# Substitutions in a minibinder against a 10 kDa chaperonin

The target was the 10 kDa chaperonin from Streptomycetaceae.

Target sequence: MPDFHPKHDHLIVKPIGGSTPQDPARRKGEVVAVGPGRQLESGKPHPVDVKVGEKILFNSFAGSDIEVEGQAYVELPEDEVLALSAE

Starting binder sequence: SKLPYSLAELIRAFQAQIKLLEELKDKLSPEEVGEEFKKGPNFKIVRAYEAERYGEPLEAFDRMIDEGMSKGLVDGLIEHLQRHLDRLLAAQ

A model of the two together, with the target as the first chain:
């Protein structure tokens, strides 16, 4: 597993399959890294609520594709998580 | 704190850009939609918001649009903007 250090409230996700013609704007993935969070305007920290190992549904538009050692990953802000997935 | 736009101006710009995408998506190719989306003052407002929100350079959003349109993800862009608009509306 590469040693990812996403910034702010970003996640690194390993995609689980691709989008479908019926729903090309949606992708599933497993969270493999989370950033340290974001500081709110109040000055208080806001940690990332999503945890490593969780499966998520996210907006296909929103992520940045990353390839490390032939493996595909996606970096995205936490805000682009549409739902947690039990699957 | 950082942008020269009121909350109302941001809301109107996001609404305008979403409406534009809805009007164009059935008429133009995704690449053409992306080119039209990047024109005008409402794009500049949305772009500035995006850069400020995520701590990125302005052109990061331009690249995100180009990549998304190359994948045909016009509806994904609409949803991305709608989530920001929803947050802005909740802040009123």
């Amino acid at each position: 597993m590469p040693d990812f250090h996403p910034k702010h409230d970003h996640l690194i996700v390993k995609p689980i399959g691709g989008s479908t013609p019926q729903d090309p704007a949606r992708r599933k993935g497993e969270v493999v890294a989370v950033g340290p969070g974001r500081q709110l305007e109040s000055g208080k920290p806001h940690p990332v609520d999503v945890k490593v190992g969780e499966k998520i549904l996210f907006n296909s538009f929103a992520g940045s594709d990353i390839e490390v050692e032939g493996q595909a990953y996606v970096e995205l802000p936490e805000d682009e998580v549409l739902a947690l997935s039990a699957e | 704190s950082k942008l020269p736009y009121s909350l109302a101006e941001l809301i109107r710009a996001f609404q305008a850009q979403i409406k534009l995408l809805e009007e164009l998506k059935d008429k133009l190719s995704p690449e053409e939609v992306g080119e039209e989306f990047k024109k005008g003052p409402n794009f500049k407002i949305v772009r500035a918001y995006e850069a400020e929100r995520y701590g990125e350079p302005l052109e990061a959003f331009d690249r995100m649009i180009d990549e998304g349109m190359s994948k045909g993800l016009v509806d994904g862009l609409i949803e991305h903007l709608q989530r920001h608009l929803d947050r802005l509306l909740a802040a009123q």

All structures were computer models, and all binding effects were predicted from them rather than measured.

## 1. Positions 2, 53 and 80

Relative to the starting sequence, the variant combining lysine 2 to asparagine, arginine 53 to glutamate and histidine 80 to lysine was predicted to bind worse. Binder Arg53 had formed a salt bridge with target Asp79, while His80 had touched target Phe61 and hydrogen-bonded to Glu80. Lys2 had no stable partner. The variant could not be placed reliably, so repulsion between Glu53 and target Asp79 remained only one possible cause.

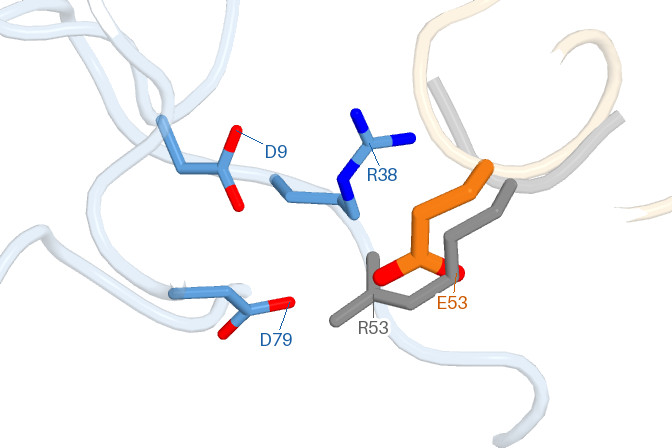
Arginine 53 (gray) to glutamate (orange) near target Asp9, Arg38 and Asp79 (blue), with the variant overlaid on the earlier pose. Only one of the repeated predictions is pictured each time, with dashes for its possible hydrogen bonds; the text goes by what most predictions agree on, which may be fewer bonds.

## 2. Position 2

For lysine 2 to arginine, the predicted outcome was essentially unchanged affinity. Neither side chain made a lasting target contact from this binder loop.

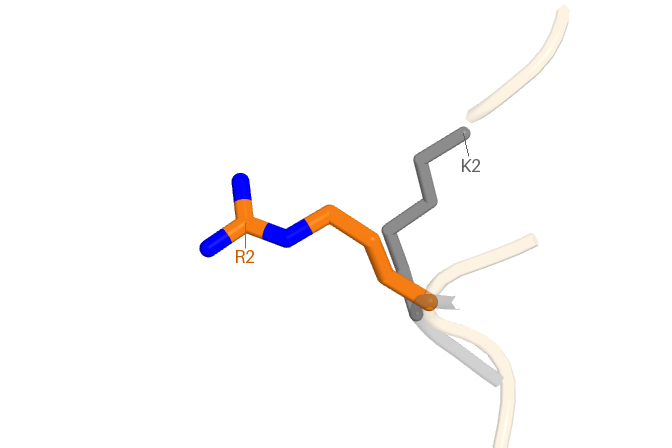
Lysine 2 to arginine, with the old binder overlaid on the new pose and no target residue nearby.

## 3. Position 73

Modelling leucine 73 to lysine indicated impaired binding. The binder's loop leucine had rested against target Pro24 and Ser60, whereas the variant had no dependable pose. A charged side chain may have been poorly suited to the nonpolar proline ring.

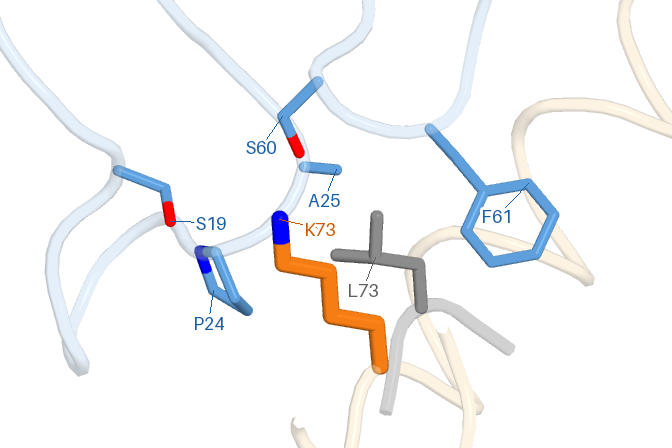
Leucine 73 to lysine near target Pro24, Ala25, Ser60 and Phe61.

## 4. Positions 54, 77 and 79

Compared with the parent sequence, tyrosine 54 to leucine, leucine 77 to histidine and glutamate 79 to aspartate were together expected to weaken binding. Binder Tyr54 and Leu77 had lain against target Pro77 and Phe61, respectively, and binder Glu79 had paired with target Arg26. Poorer packing or a shorter acid could have mattered, but the variant's placement was too uncertain to tell.

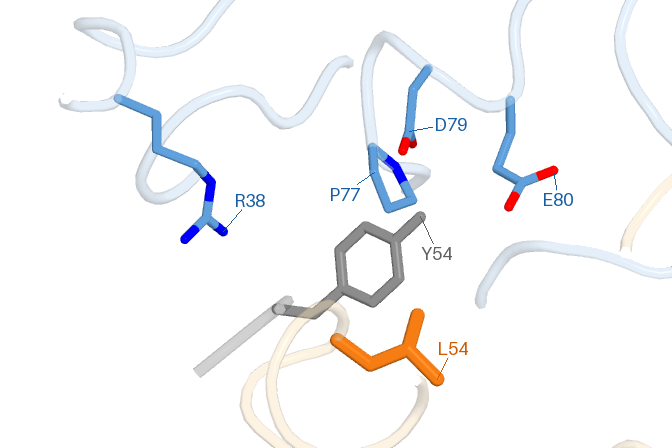
Tyrosine 54 to leucine near target Arg38, Pro77, Asp79 and Glu80.

## 5. Positions 54, 73 and 77

This variant combined tyrosine 54 to phenylalanine, leucine 73 to tyrosine and leucine 77 to arginine. The prediction was a loss of affinity. No trustworthy pose emerged. Putting a charge where binder Leu77 had met target Phe61 was a plausible cost, though inseparable from the other substitutions.

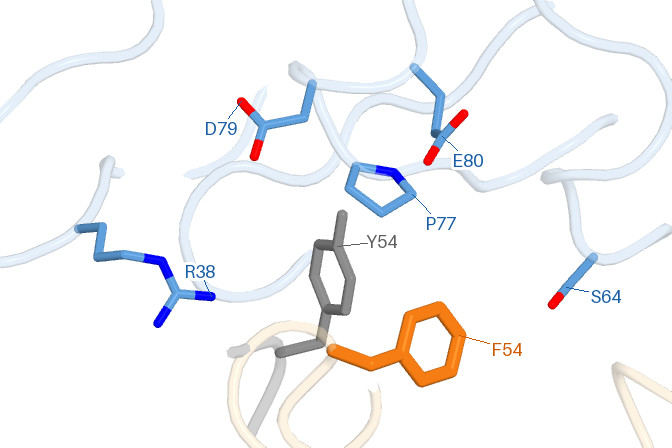
Tyrosine 54 to phenylalanine near target Ser64, Pro77 and Glu80, with the variant overlaid on the earlier pose.

## 6. Position 87

With arginine 87 to isoleucine, modelled binding was about the same. Binder Arg87, in helix 5, had formed a salt bridge with target Asp79, while isoleucine found no consistent partner. That bridge apparently contributed little, and the starting design remained the parent sequence.

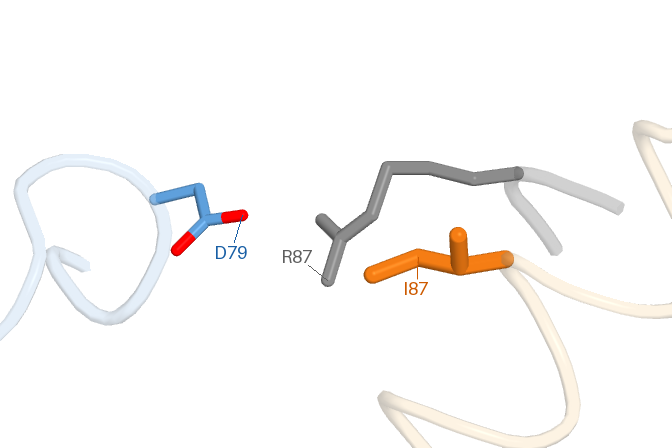
Arginine 87 to isoleucine near target Asp79.

## 7. Positions 64, 73 and 83

Relative to the parent sequence, the variant with methionine 64 to lysine, leucine 73 to histidine and arginine 83 to histidine was predicted to bind far better. In binder helix 4, position 64 exchanged packing against target Phe61 and Ala62 for a hydrogen bond to the Gly63 backbone. Binder His73 touched target Pro24, Ala25 and Phe61 and hydrogen-bonded to the Pro24 backbone. In helix 5, His83 stayed against target Leu82 but lacked arginine's bonds to the backbone of Asp79 and Val81.

Elsewhere, binder Arg53 gained a salt bridge with target Glu80 and Tyr54 reached target Ala62 and Gly63, although binder His80 lost its hydrogen bond. The interface seemed to have settled differently, with no single substitution identifiable as the cause. All three were carried forward.

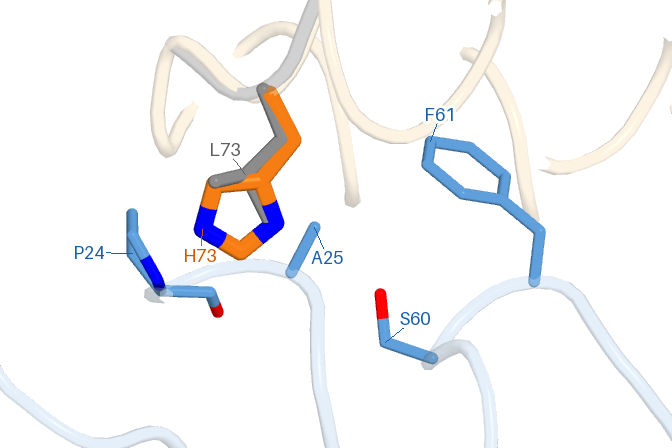
Leucine 73 to histidine near target Pro24, Ala25 and Phe61, with the old binder overlaid on the new pose.

## 8. Position 77

For leucine 77 to tyrosine, the predicted outcome was lower affinity than the new parent sequence. Both side chains reached target Phe61 from helix 5, and binder Lys64 gained a hydrogen bond to that residue's backbone. The contacts did not explain the loss; perhaps the larger, more polar tyrosine fitted less well.

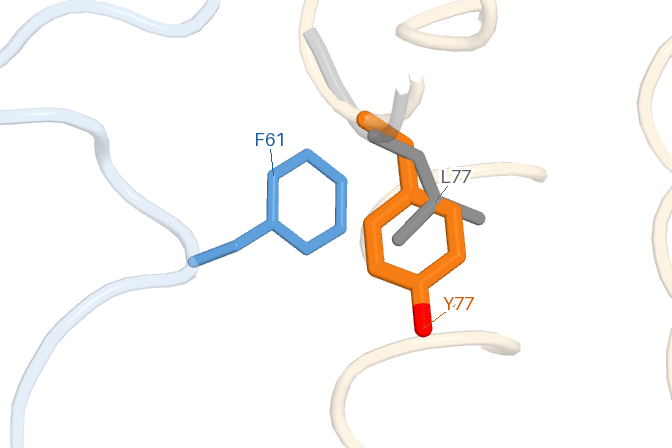
Leucine 77 to tyrosine beside target Phe61.

## 9. Position 76

Modelling glycine 76 to methionine indicated impaired binding. This helix 5 position kept its backbone hydrogen bond to target Asn59, and the new side chain touched Ala25, Asn59 and Phe61. However, binder His80 lost its packing against target Asn59, suggesting that the added bulk disturbed a close fit.

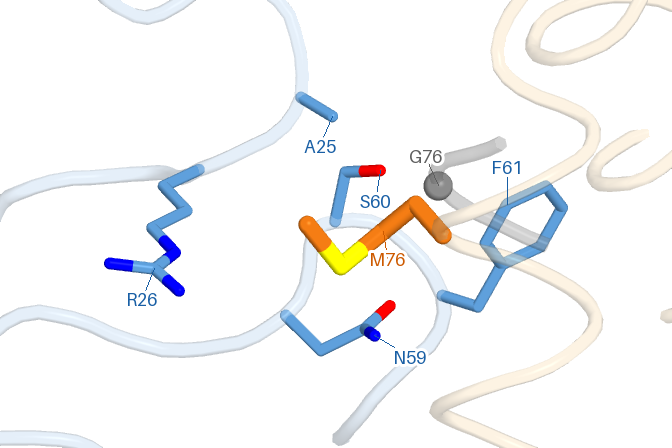
Glycine 76 to methionine near target Ala25, Asn59 and Phe61.

## 10. Position 76

Against the parent sequence, glycine 76 to tyrosine was expected to bind worse. The tyrosine hydrogen-bonded to target Asp23 and lay against Pro24, Ala25 and Phe61. Meanwhile, binder His73 lost its hold on target Pro24, and His80 again parted from target Asn59. The new contacts apparently came at the neighbours' expense.

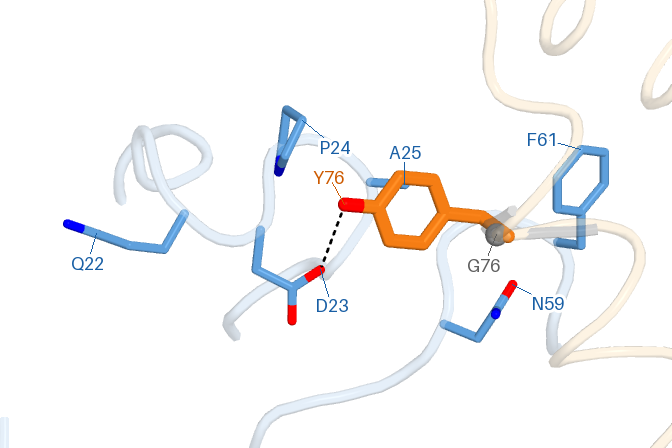
Glycine 76 to tyrosine near target Asp23, Pro24, Ala25, Asn59 and Phe61.

## 11. Position 87

The substitution was arginine 87 to glutamate. The prediction was a large loss of affinity. In this parent sequence, Arg87 formed a salt bridge with target Glu80; glutamate instead put a negative charge near target Asp79. Since isoleucine had been tolerated, albeit in the starting design, repulsion seemed a likelier explanation than the missing bridge alone.

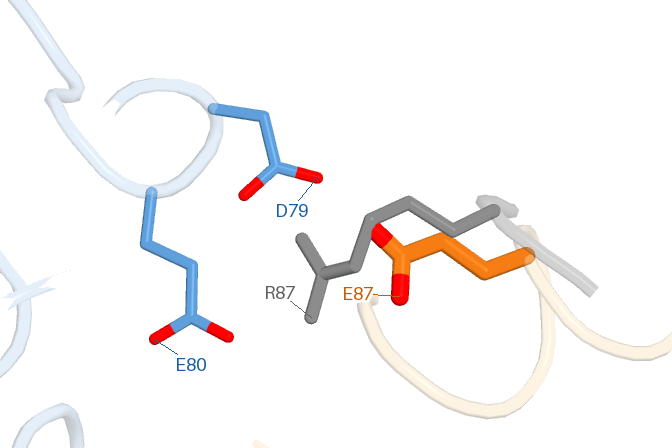
Arginine 87 to glutamate near target Asp79 and Glu80.

## 12. Positions 68, 72 and 76

Together, glycine 68 to methionine, glycine 72 to alanine and glycine 76 to alanine reduced modelled binding. Binder Met68, in helix 4, reached target Ser60 and Phe61, and Ala76 met target Ala25 and Phe61, while loop residue Ala72 had no stable partner. Binder His73 lost its hydrogen bond and its packing against target Ala25 and Phe61. Crowding was plausible, but could not be assigned to one substitution.

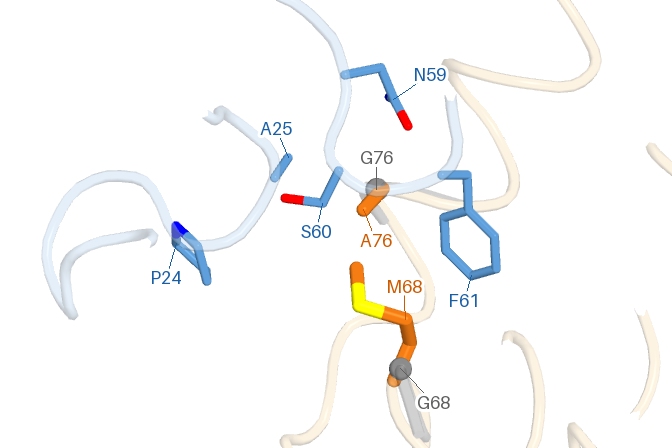
Glycine 76 to alanine and glycine 68 to methionine near target Ala25, Ser60 and Phe61.

## 13. Positions 53, 64 and 76

Relative to the parent sequence, the combination of arginine 53 to tyrosine, lysine 64 to methionine and glycine 76 to leucine was predicted to bind far worse. In binder helix 3, Tyr53 still touched target Pro77 but could not replace the salt bridges to Asp79 and Glu80. Binder Met64 traded the bond to target Gly63 for contact with Phe61. Leu76 met target Ala25 and Phe61, while binder His73 and His80 lost contacts. Lost charge pairing and crowding may both have contributed.

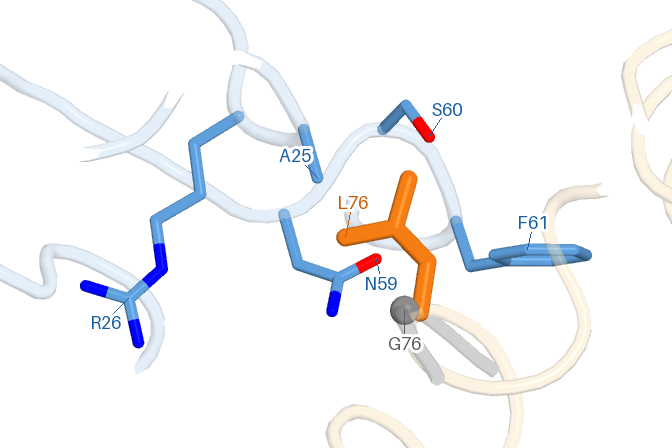
Glycine 76 to leucine near target Ala25, Asn59 and Phe61.

## 14. Position 83

For histidine 83 to tyrosine, the computed outcome was a loss of affinity. Histidine had rested on target Leu82, whereas tyrosine lay against Asp79 and Glu80 and hydrogen-bonded to the Asp79 backbone. Binder Arg87 lost its bridge to target Glu80, and His80 its packing against target Asn59, which may have outweighed the new contacts.

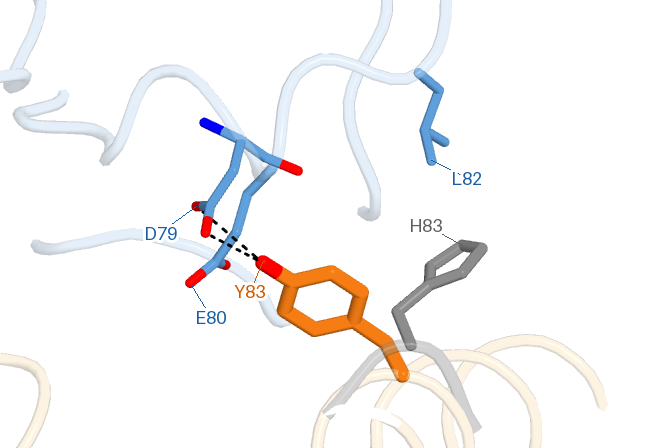
Histidine 83 to tyrosine near target Asp79, Glu80 and Leu82.

## 15. Positions 56, 80 and 87

Modelling glutamate 56 to leucine, histidine 80 to phenylalanine and arginine 87 to asparagine indicated impaired binding. Binder Phe80 preserved the packing against target Asn59, Phe61 and Ala62. Loop residue Leu56, however, only grazed target Ser64, to which glutamate had hydrogen-bonded, and Asn87 lacked the bridge to target Glu80. Binder Glu50 also came near that acid. These polar changes offered a possible explanation, though none was isolated.

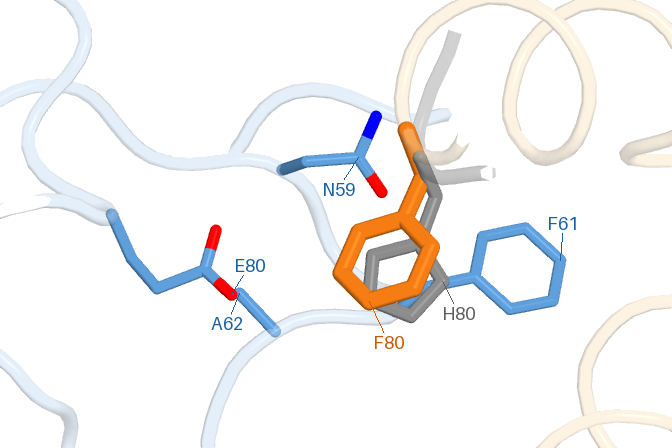
Histidine 80 to phenylalanine near target Asn59, Phe61, Ala62 and Glu80.

## 16. Position 65

Isoleucine 65 to alanine was expected to bind about as well as the parent sequence. Both side chains merely brushed target Phe61 from helix 4, so shortening this one presumably cost little.

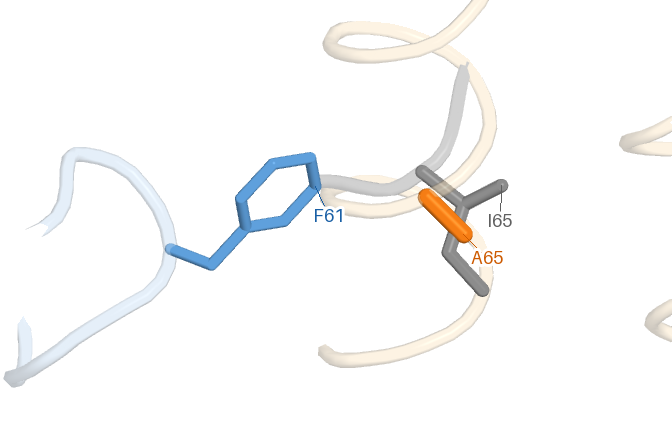
Isoleucine 65 to alanine near target Phe61.

## 17. Positions 73, 80 and 83

This variant combined histidine 73 to leucine, histidine 80 to leucine and histidine 83 to lysine. The prediction was no appreciable change in affinity. All three positions kept their packing partners. The hydrogen bond to target Pro24 disappeared, while binder Met69 reached target Phe61 and Arg87 bonded to the target's Asp79 backbone. The substitutions could have been individually neutral or offsetting, and the parent sequence was kept.

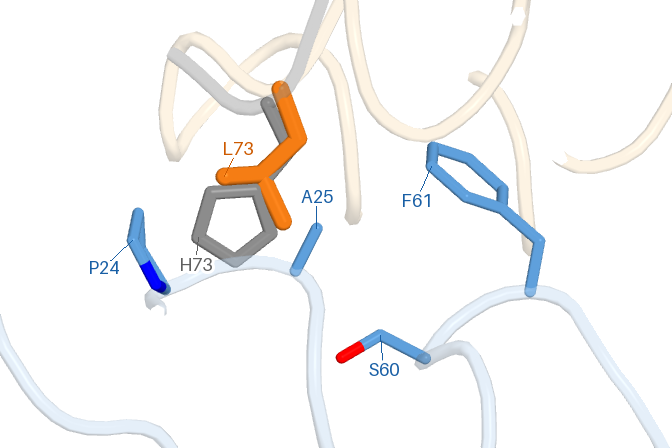
Histidine 73 to leucine near target Pro24, Ala25, Ser60 and Phe61.

## 18. Position 73

On its own, histidine 73 to leucine improved modelled binding. Leucine covered target Pro24, Ala25 and Phe61 without histidine's hydrogen bond, suggesting that nonpolar packing mattered more on this patch. This variant, which restored the starting residue, became the parent sequence. By comparison, the other two substitutions in variant 17 appeared jointly to have cancelled the benefit.

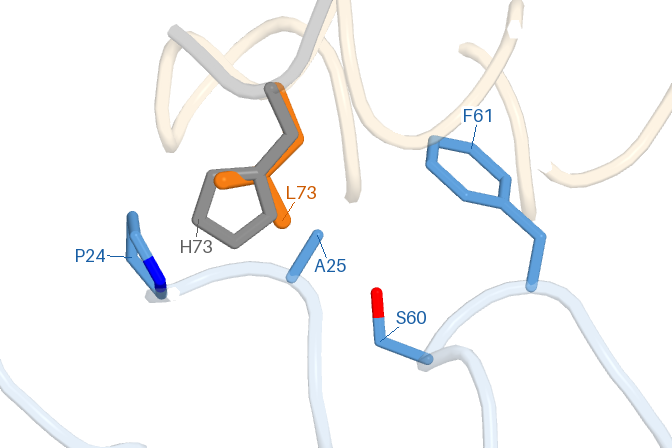
Histidine 73 to leucine beside target Pro24, Ala25, Ser60 and Phe61.

## 19. Position 73

Relative to the new parent sequence, leucine 73 to phenylalanine was predicted to bind about the same. The ring likewise met target Pro24, Ala25 and Phe61, consistent with either hydrophobic side chain serving here. Leucine was retained.

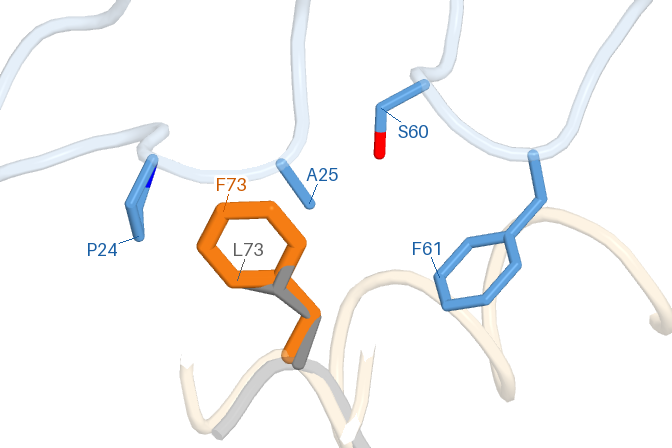
Leucine 73 to phenylalanine near target Pro24, Ala25, Ser60 and Phe61.

## Final design and target preferences

The best design overall was variant 18: SKLPYSLAELIRAFQAQIKLLEELKDKLSPEEVGEEFKKGPNFKIVRAYEAERYGEPLEAFDRKIDEGMSKGLVDGLIEHLQHHLDRLLAAQ

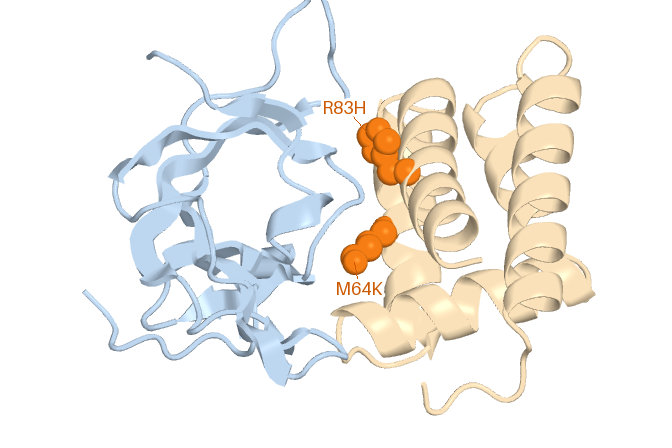
The final complex, with the target pale blue, the binder pale orange and side chains differing from the start as orange spheres.

This design was predicted to bind far better than the start, with a confidently modelled interface. It differed only by methionine 64 to lysine and arginine 83 to histidine, whose separate contributions remained unresolved.

Around target Phe61, the predictions favored close packing: leucine or phenylalanine at binder position 73, leucine at 77 and glycine at 76, with His80 alongside. Near target Asp79 and Glu80, they favored positive charge, supplied by binder Arg53 and Arg87. Binder Lys64, bonded to the target's Gly63 backbone, was favored together with His83. Binder Tyr54, Glu56 and Glu79 made polar contacts with target Glu80, Ser64 and Arg26, respectively, but were never varied alone.

The predictions disfavored an acid at binder position 87, lysine at 73, tyrosine at 77 or 83, and added bulk at 76, even where the larger side chain made new contacts.